# Substitutions in a minibinder against a cyanobacterial YbjN protein

The target is a YbjN domain-containing protein from Cyanobacteriota, and the sequence used may be just one domain of it. Its binding site spans several strands, the neighboring loops and part of a helix, mixing hydrophobic side chains with acidic ones.

Target sequence: MAISFVNHAQELTYNRTLDYLKSSMFKDSMHVLEDEPKFNLLYKETTLIEVEVLPWEIHPWEDSEVAIVRASSHITVGSTVDADLIQFLLSENRKMRFGAFQLDEAGQILFVHSILGGENMDLLELESCLLSVAAIATRYDDIITATSPYSA

Starting 92-residue minibinder: NNESVNEVEKFILKIIRRLMKMLQKGGLDEKEAKKIIKLLRIIRQYYGISDELKELIKRLIEAVIKGDKEMFKEVEKEVDKLEERVERRDRQ

Predicted complex (target, then binder):
């Protein structure tokens, strides 16, 4: 099954991301989806990172093709997230140089960071993006797991 | 489609096997065990895997929480069978 790319920027970004991942620390702990421009990465045995290559139109009236790489990790799972936890994590966003905690439609929390793709995508920035998501997810997992004996 | 589900299940089974090995070694503190349980719940909730594998993960979580070594061994045998079935399908 082949991936159906929306534009050339998405395809180029995807191929560069895949090439990076194949030679990275994730080479033996990743899953490359066959029909979507997505990857699942396992960091340090217990943290999953989702990577998605997305097309992006900056200005609908400008003729430019752009793509991004979005990395994310699930911070919460299961039951309704307590309002105090939401407020705490929103406050913690001020400490983030890039990326943020976000609520999904199901009321669960993710940490998300995106970078610009394309021909000039900086591979050090890509690596930094993935490692930042991994580090934040790992660090805050300790905090959340310690406070929830059954729902973590 | 079935091909995509099979590849996701292969990846997930590798993770489950590694987690089970970590649990079997012993020496994990309560915090590390909770991290494993959380990962298993994330997999069960967010990843497109078969109902059979979802039930198996649920039983693994229960075995770990209860410290039920016999249930853990039963889950391990079922993981063995599922791994073999997935590998056979993949070769076809």
């Amino acid at each position: 099954m082949a991936i159906s790319f929306v534009n050339h920027a998405q395809e180029l970004t995807y191929n560069r991301t895949l090439d990076y991942l194949k030679s990275s620390m994730f080479k033996d702990s990743m899953h490359v989806l066959e029909d979507e421009p997505k990857f699942n990465l396992l960091y340090k045995e217990t943290t999953l990172i989702e990577v998605e290559v997305l097309p992006w139109e900056i200005h609908p009236w400008e003729d430019s093709e752009v793509a991004i790489v979005r990395a994310s990790s699930h911070i919460t799972v299961g039951s309704t997230v307590d309002a105090d936890l939401i407020q705490f994590l929103l406050s913690e966003n001020r400490k983030m140089r890039f990326g943020a905690f976000q609520l999904d439609e199901a009321g669960q929390i993710l940490f998300v960071h995106s970078i610009l793709g394309g021909e000039n995508m900086d591979l050090l920035e890509l690596e930094s993006c993935l490692l930042s998501v991994a580090a934040i997810a790992t660090r805050y997992d300790d905090i959340i797991t310690a406070t929830s004996p059954y729902s973590a | 489609n079935n091909e995509s589900v099979n590849e996701v299940e292969k990846f997930i089974l590798k993770i489950i096997r590694r987690l089970m090995k970590m649990l079997q070694k012993g020496g994990l503190d309560e915090k590390e065990a909770k991290k494993i349980i959380k990962l298993l719940r994330i997999i069960r909730q967010y990843y497109g895997i078969s109902d059979e594998l979802k039930e198996l993960i649920k039983r693994l979580i229960e075995a770990v929480i209860k410290g039920d070594k016999e249930m853990f061994k039963e889950v391990e045998k079922e993981v063995d069978k599922l791994e073999e079935r997935v590998e056979r399908r993949d070769r076809q």

The binder met this site with two helices. Helix 1 ran past target His31, Glu34 and Leu42. Helix 2 set hydrophobic side chains against target Thr46, Leu48, His74 and Val77, and lysines against Asp141 and Asp142.

All structures and changes in binding described here came from computation, not experiment. A script chose the substitutions, and each variant was compared with the working design, the best one up to that point. Substituted positions always belong to the binder.

1. Changing Lys38 to Tyr and Tyr47 to Asp gave a large predicted loss. In helix 2, Lys38 had formed a salt bridge with target Asp141 and a hydrogen bond to the backbone of Ile75. Tyr47, in the following loop, had touched target Leu48 and hydrogen-bonded to Glu50. The variant could not be placed reliably on the target. Removing a positive charge and adding a negative one probably suited this acidic site poorly, though neither substitution was tested alone.

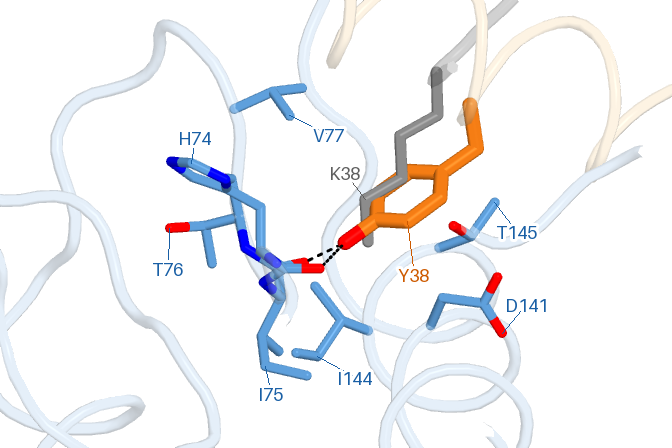
Lys38 to Tyr near target Ile75 and Asp141, with the old side chain in gray, the new one in orange and target residues in blue. The close-ups each come from a single predicted structure, whose polar contacts are dashed; a bond that most other predictions lack is treated as absent in the text.

2. Val8 to Ala, in helix 1, was predicted to stabilize the complex. Valine had rested against target His31, which alanine only grazed. Hydrogen bonds appeared from binder Lys14 and Lys38 to the backbones of target Asp28 and His74, and from binder Tyr46 to target His31, while binder Leu39 and Ile43 left target Leu48. The smaller side chain may have let the helices settle differently, and alanine also favors a helix. This variant became the working design.

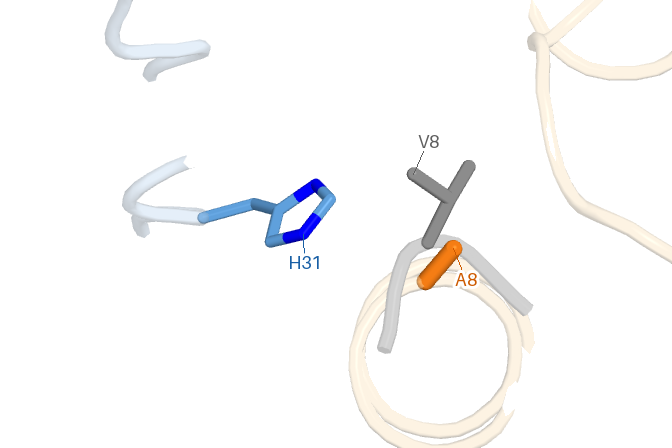
Val8 to Ala beside target His31.

3. Val5 to Ile together with Tyr47 to Leu left predicted binding about the same. Position 5, in helix 1, made no lasting target contact with either side chain. In the current model Tyr47 had none either, nor did its replacement, so there was little to disturb. Neither substitution was kept.

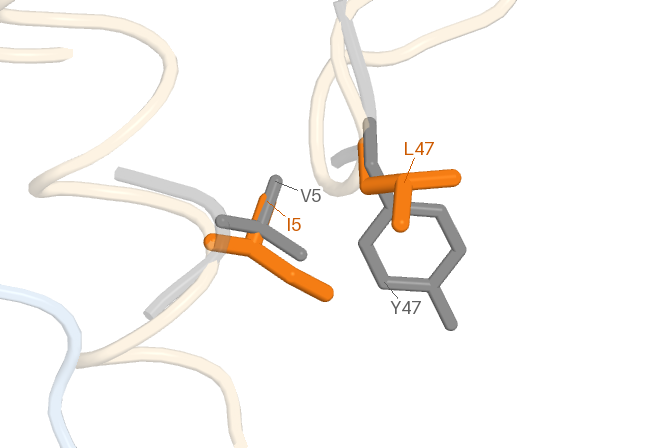
Val5 to Ile and Tyr47 to Leu, with no target residue near enough to draw.

4. Leu39 to Asp was expected to hurt badly. This helix 2 leucine had lain against target Thr46, and with aspartate the model found no dependable binding arrangement. A likely reason is the cost of burying a charge where a hydrophobic side chain had been, especially near target Glu45. Leucine stayed.

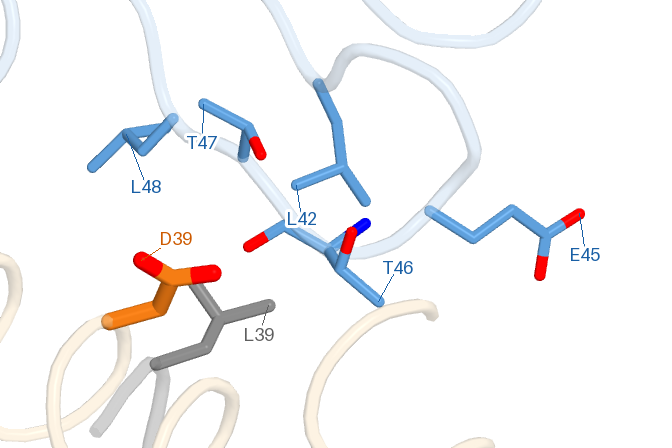
Leu39 to Asp among target Leu42, Glu45, Thr46 and Leu48.

5. Glu30 to Pro and Glu32 to Lys, both in helix 2, produced a predicted loss and were dropped. Neither position held a steady target contact before or after. Elsewhere, binder Lys35 reached target Thr46, but the Arg18 salt bridge to target Glu45, the Ile15 contact with target Leu42 and the Lys38 bond to the target's His74 backbone all disappeared. The effect seemed indirect, perhaps a shift in how the helix began.

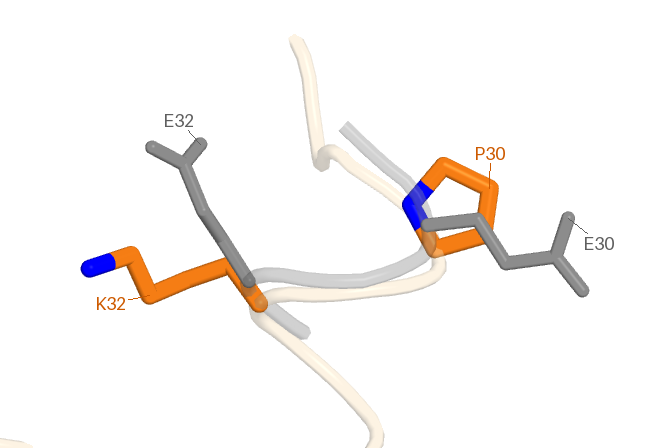
Glu30 to Pro and Glu32 to Lys, with no target residue within drawing range.

6. Tyr47 to Leu on its own made no appreciable difference to predicted binding. As in variant 3, neither side chain engaged the target consistently from this loop position. The working design retained tyrosine.

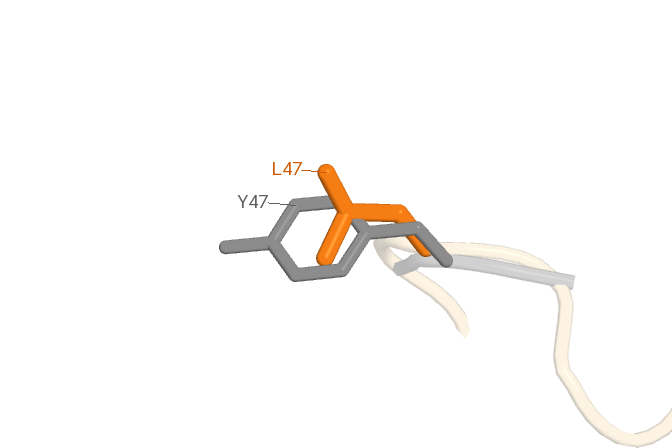
Tyr47 to Leu, with no target residue close enough to show.

7. The pairing of Arg18 to Lys with Leu39 to Ala was predicted to destabilize the complex. From helix 1, arginine had made both a salt bridge to target Glu45 and a hydrogen bond to the Asp28 backbone, whereas lysine merely brushed that region. Ala39 still touched target Thr46, but with less hydrophobic surface to offer, and binder Ile42 traded target His74 for Leu48. Either shortening could have been responsible, and both were discarded.

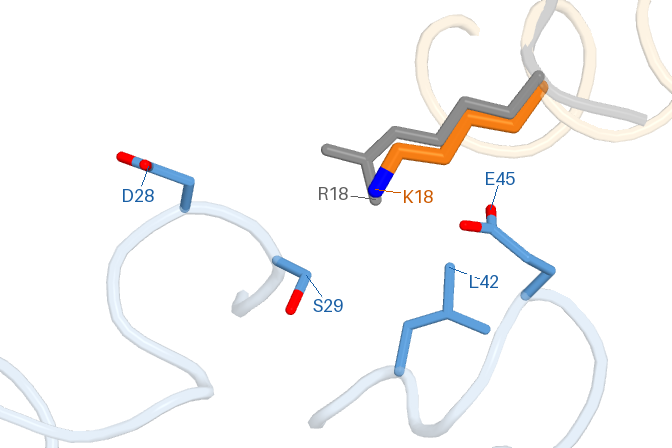
Arg18 to Lys near target Asp28, Ser29, Leu42 and Glu45.

8. With Lys34 to Arg, predicted binding was essentially unchanged. Both side chains leaned from helix 2 onto target Thr145. Arginine preserved the charge and the long aliphatic stem without finding a new partner, and it was not adopted.

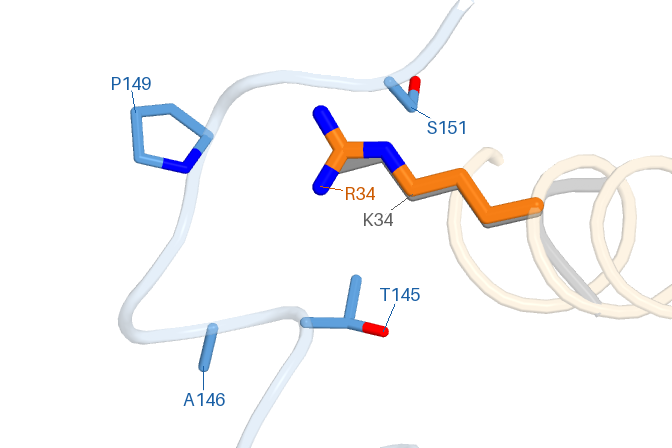
Lys34 to Arg beside target Thr145, Ala146 and Pro149.

9. Leu39 to Thr combined with Arg41 to Tyr was expected to hurt. Threonine kept target Thr46, hydrogen-bonded to its backbone and reached Leu48. In helix 2, Tyr41 preserved the contact with target Val77, added Gly78, and exchanged a backbone bond to Pro149 for bonds to Tyr150 and Ala152. However, binder Lys38 and Tyr46 lost their hydrogen bonds to target His74 and His31, and binder Phe11 left target Leu48. The new contacts apparently did not compensate, and the pair was set aside.

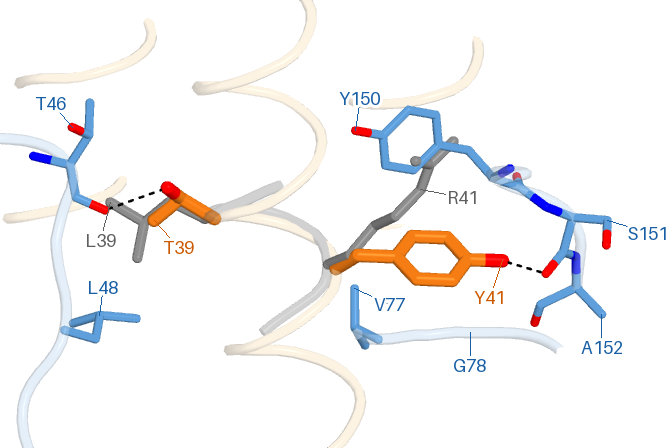
Leu39 to Thr and Arg41 to Tyr with target Thr46, Leu48, Val77 and Tyr150.

10. Glu3 to Arg and Glu7 to Gln, early in helix 1, brought a predicted gain. Glu3 had sat close to the like charge of target Glu34, and arginine instead lay against that residue and formed a salt bridge. Gln7 touched target His31 and Glu34 only lightly, but removed another negative charge. Binder Phe11 shifted from target Asn40 and Leu48 toward Ser29, and binder Gln45 and Tyr46 picked up target Val77 and His74. Better charge matching is the likely explanation, although the two contributions were not separated. Both entered the working design.

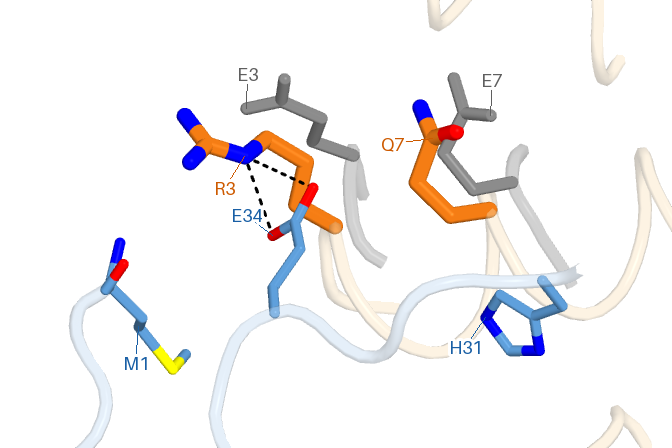
Glu3 to Arg and Glu7 to Gln near target Met1, His31 and Glu34.

11. Lys14 to Tyr plus Ile42 to Val was predicted to be roughly neutral. Tyr14, in helix 1, maintained the hydrogen bond to the target's Asp28 backbone and added contact with Ser29. Val42, in helix 2, still met target His74 and Val77, as a similar branched side chain might. Binder Lys38 gained contacts with target His74 and Ile75, while binder Lys31 lost its salt bridge to target Asp142. The working design stood.

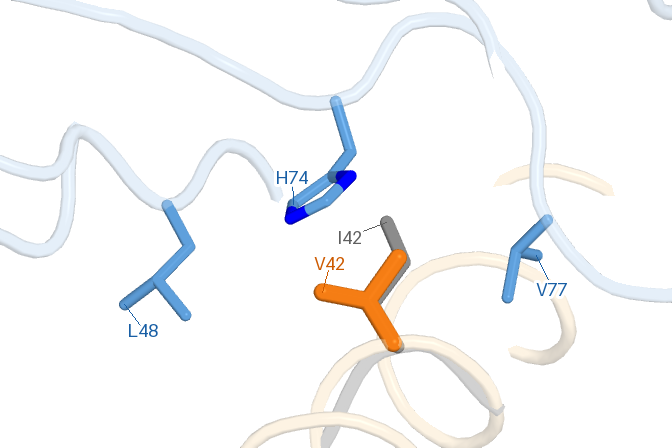
Ile42 to Val facing target Leu48, His74 and Val77.

12. A large predicted loss followed Arg3 to Tyr and Ala8 to Lys. Tyrosine still rested on target Glu34 but could not form the salt bridge. Lysine pressed against target His31, returning bulk to a position where trimming valine had been favorable. Lost charge pairing and crowding may both have contributed, and neither substitution was retained.

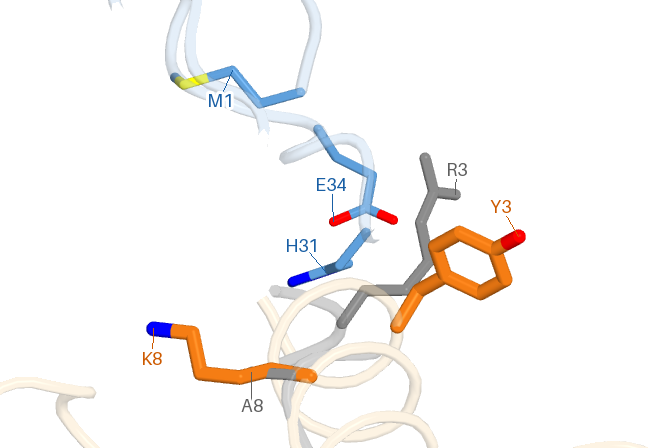
Arg3 to Tyr and Ala8 to Lys near target His31 and Glu34.

13. Ser4 to Ala with Gln7 to Met was expected neither to help nor to hurt. Alanine gave up the serine's hydrogen bond to target Asp35, and methionine skimmed target His31 and Glu34 just as glutamine had. That bond at the start of helix 1 therefore seemed dispensable, at least in this combination. Serine and glutamine remained.

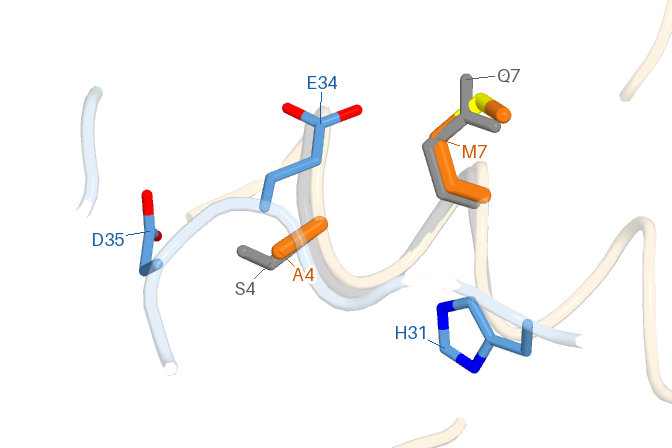
Ser4 to Ala and Gln7 to Met near target His31, Glu34 and Asp35.

14. Tyr47 to Leu, applied to the updated working design, was predicted to destabilize the complex. Here the tyrosine had hydrogen-bonded to target His31 and Asn40 and nestled against both, as well as Leu48. Leucine, shorter and lacking a hydroxyl, held none of these contacts. The contrast with variants 3 and 6 suggests that tyrosine mattered only when the binder's position let it engage the target. It stayed in place.

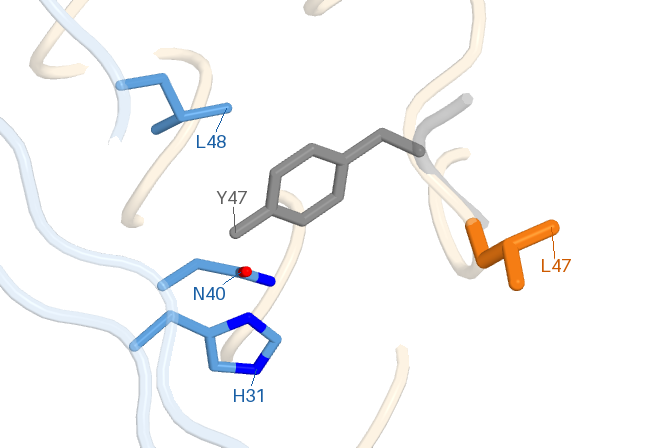
Tyr47 to Leu beside target His31, Asn40 and Leu48.

15. Glu32 to Lys alone yielded no clear predicted gain or loss and was not kept. Glutamate had made no steady contact, and lysine only skirted target Lys44, Glu45 and Thr46, while binder Lys35 again reached Thr46. This pointed toward proline as the trouble in variant 5, though the working design had changed in between.

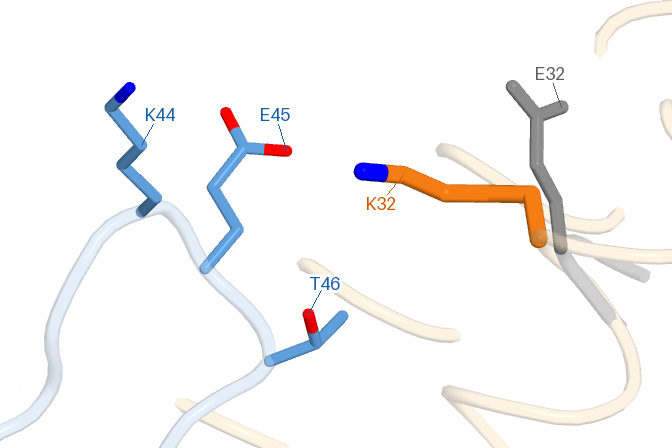
Glu32 to Lys near target Lys44, Glu45 and Thr46.

16. For Leu39 to Ile, the result was a predicted loss. Both isomers contacted target Thr46, but binder Tyr47 slipped off target Leu48 and binder Phe11 regained target Asn40. These small shifts did not fully explain the outcome. Isoleucine branches closer to the backbone, so leucine's shape may have mattered as well as its hydrophobicity. Leucine was retained.

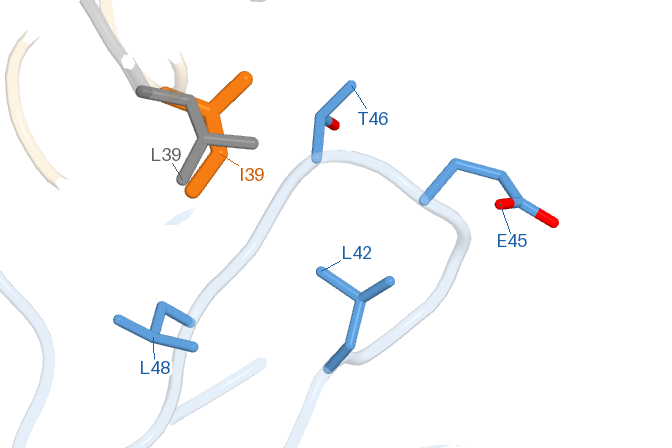
Leu39 to Ile among target Leu42, Glu45, Thr46 and Leu48.

17. Ile37 to Val, in helix 2, had little effect on predicted binding. Valine touched target Tyr150, whereas isoleucine had no regular partner. The extra contact at the edge of the site apparently added little, and the substitution was not carried forward.

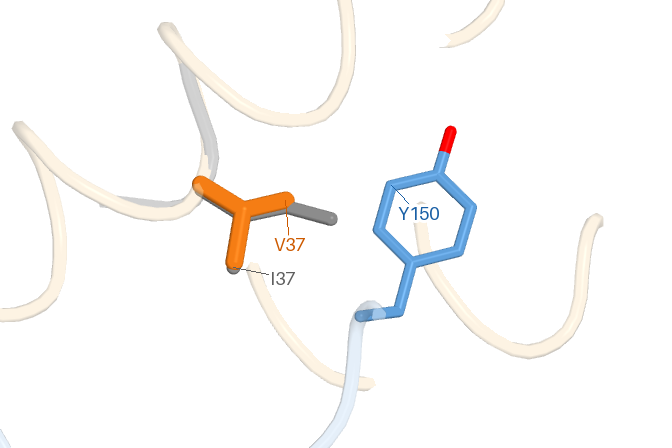
Ile37 to Val near target Tyr150.

18. Ile42 to Pro was predicted to destabilize the complex severely. Proline kept target Val77 but lost His74. Earlier in helix 2, binder Lys31 lost its salt bridge to target Asp142, and binder Lys34 came away from target Thr145. Proline cannot donate a backbone hydrogen bond, so it probably distorted the helix and displaced these distant contacts. Isoleucine stayed.

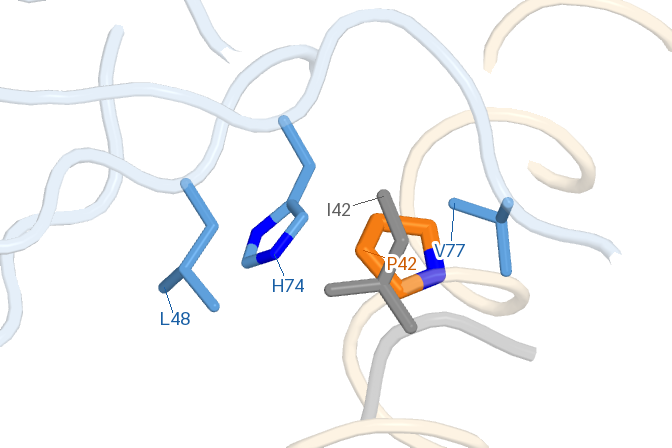
Ile42 to Pro facing target Leu48, His74 and Val77.

The best design overall was variant 10, carrying Glu3 to Arg, Glu7 to Gln and Val8 to Ala. It showed a large predicted gain over the start, with a confidently modelled interface.

Final sequence: NNRSVNQAEKFILKIIRRLMKMLQKGGLDEKEAKKIIKLLRIIRQYYGISDELKELIKRLIEAVIKGDKEMFKEVEKEVDKLEERVERRDRQ

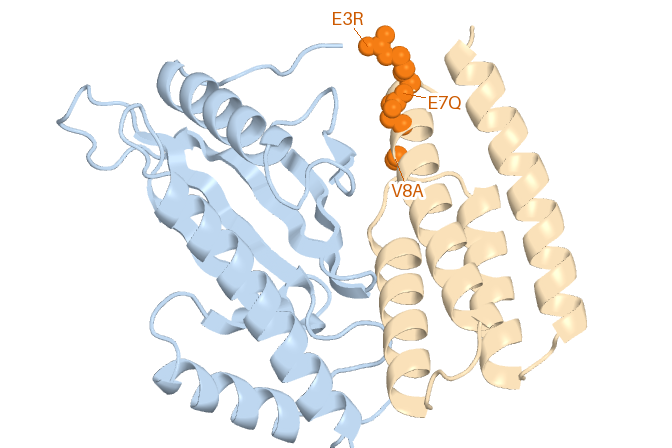
The final complex, with the target in pale blue, the binder in pale orange and side chains that differ from the start as orange spheres.

Along helix 1, the predictions favored a positive side chain at position 3 facing target Glu34, a neutral one at 7 and a small one at 8 beside target His31. Binder Phe11 covered target Ser29 to His31 and binder Ile15 met target Leu42, though neither was varied.

On helix 2, they favored leucine at 39 against target Thr46, since every variant replacing it fared worse, and a branched hydrophobic residue at 42 against target His74 and Val77. Binder Lys31, Lys35 and Lys38 supplied salt bridges to target Asp141 and Asp142, although their individual worth was not isolated. In the following loop, tyrosine was preferred at 47 when it could reach target His31, Asn40 and Leu48.

The predictions argued against acidic side chains near target Glu34 or at binder position 39, proline within helix 2 and probably bulk at position 8. Conservative changes at peripheral positions such as 5, 34 and 37 offered no expected benefit.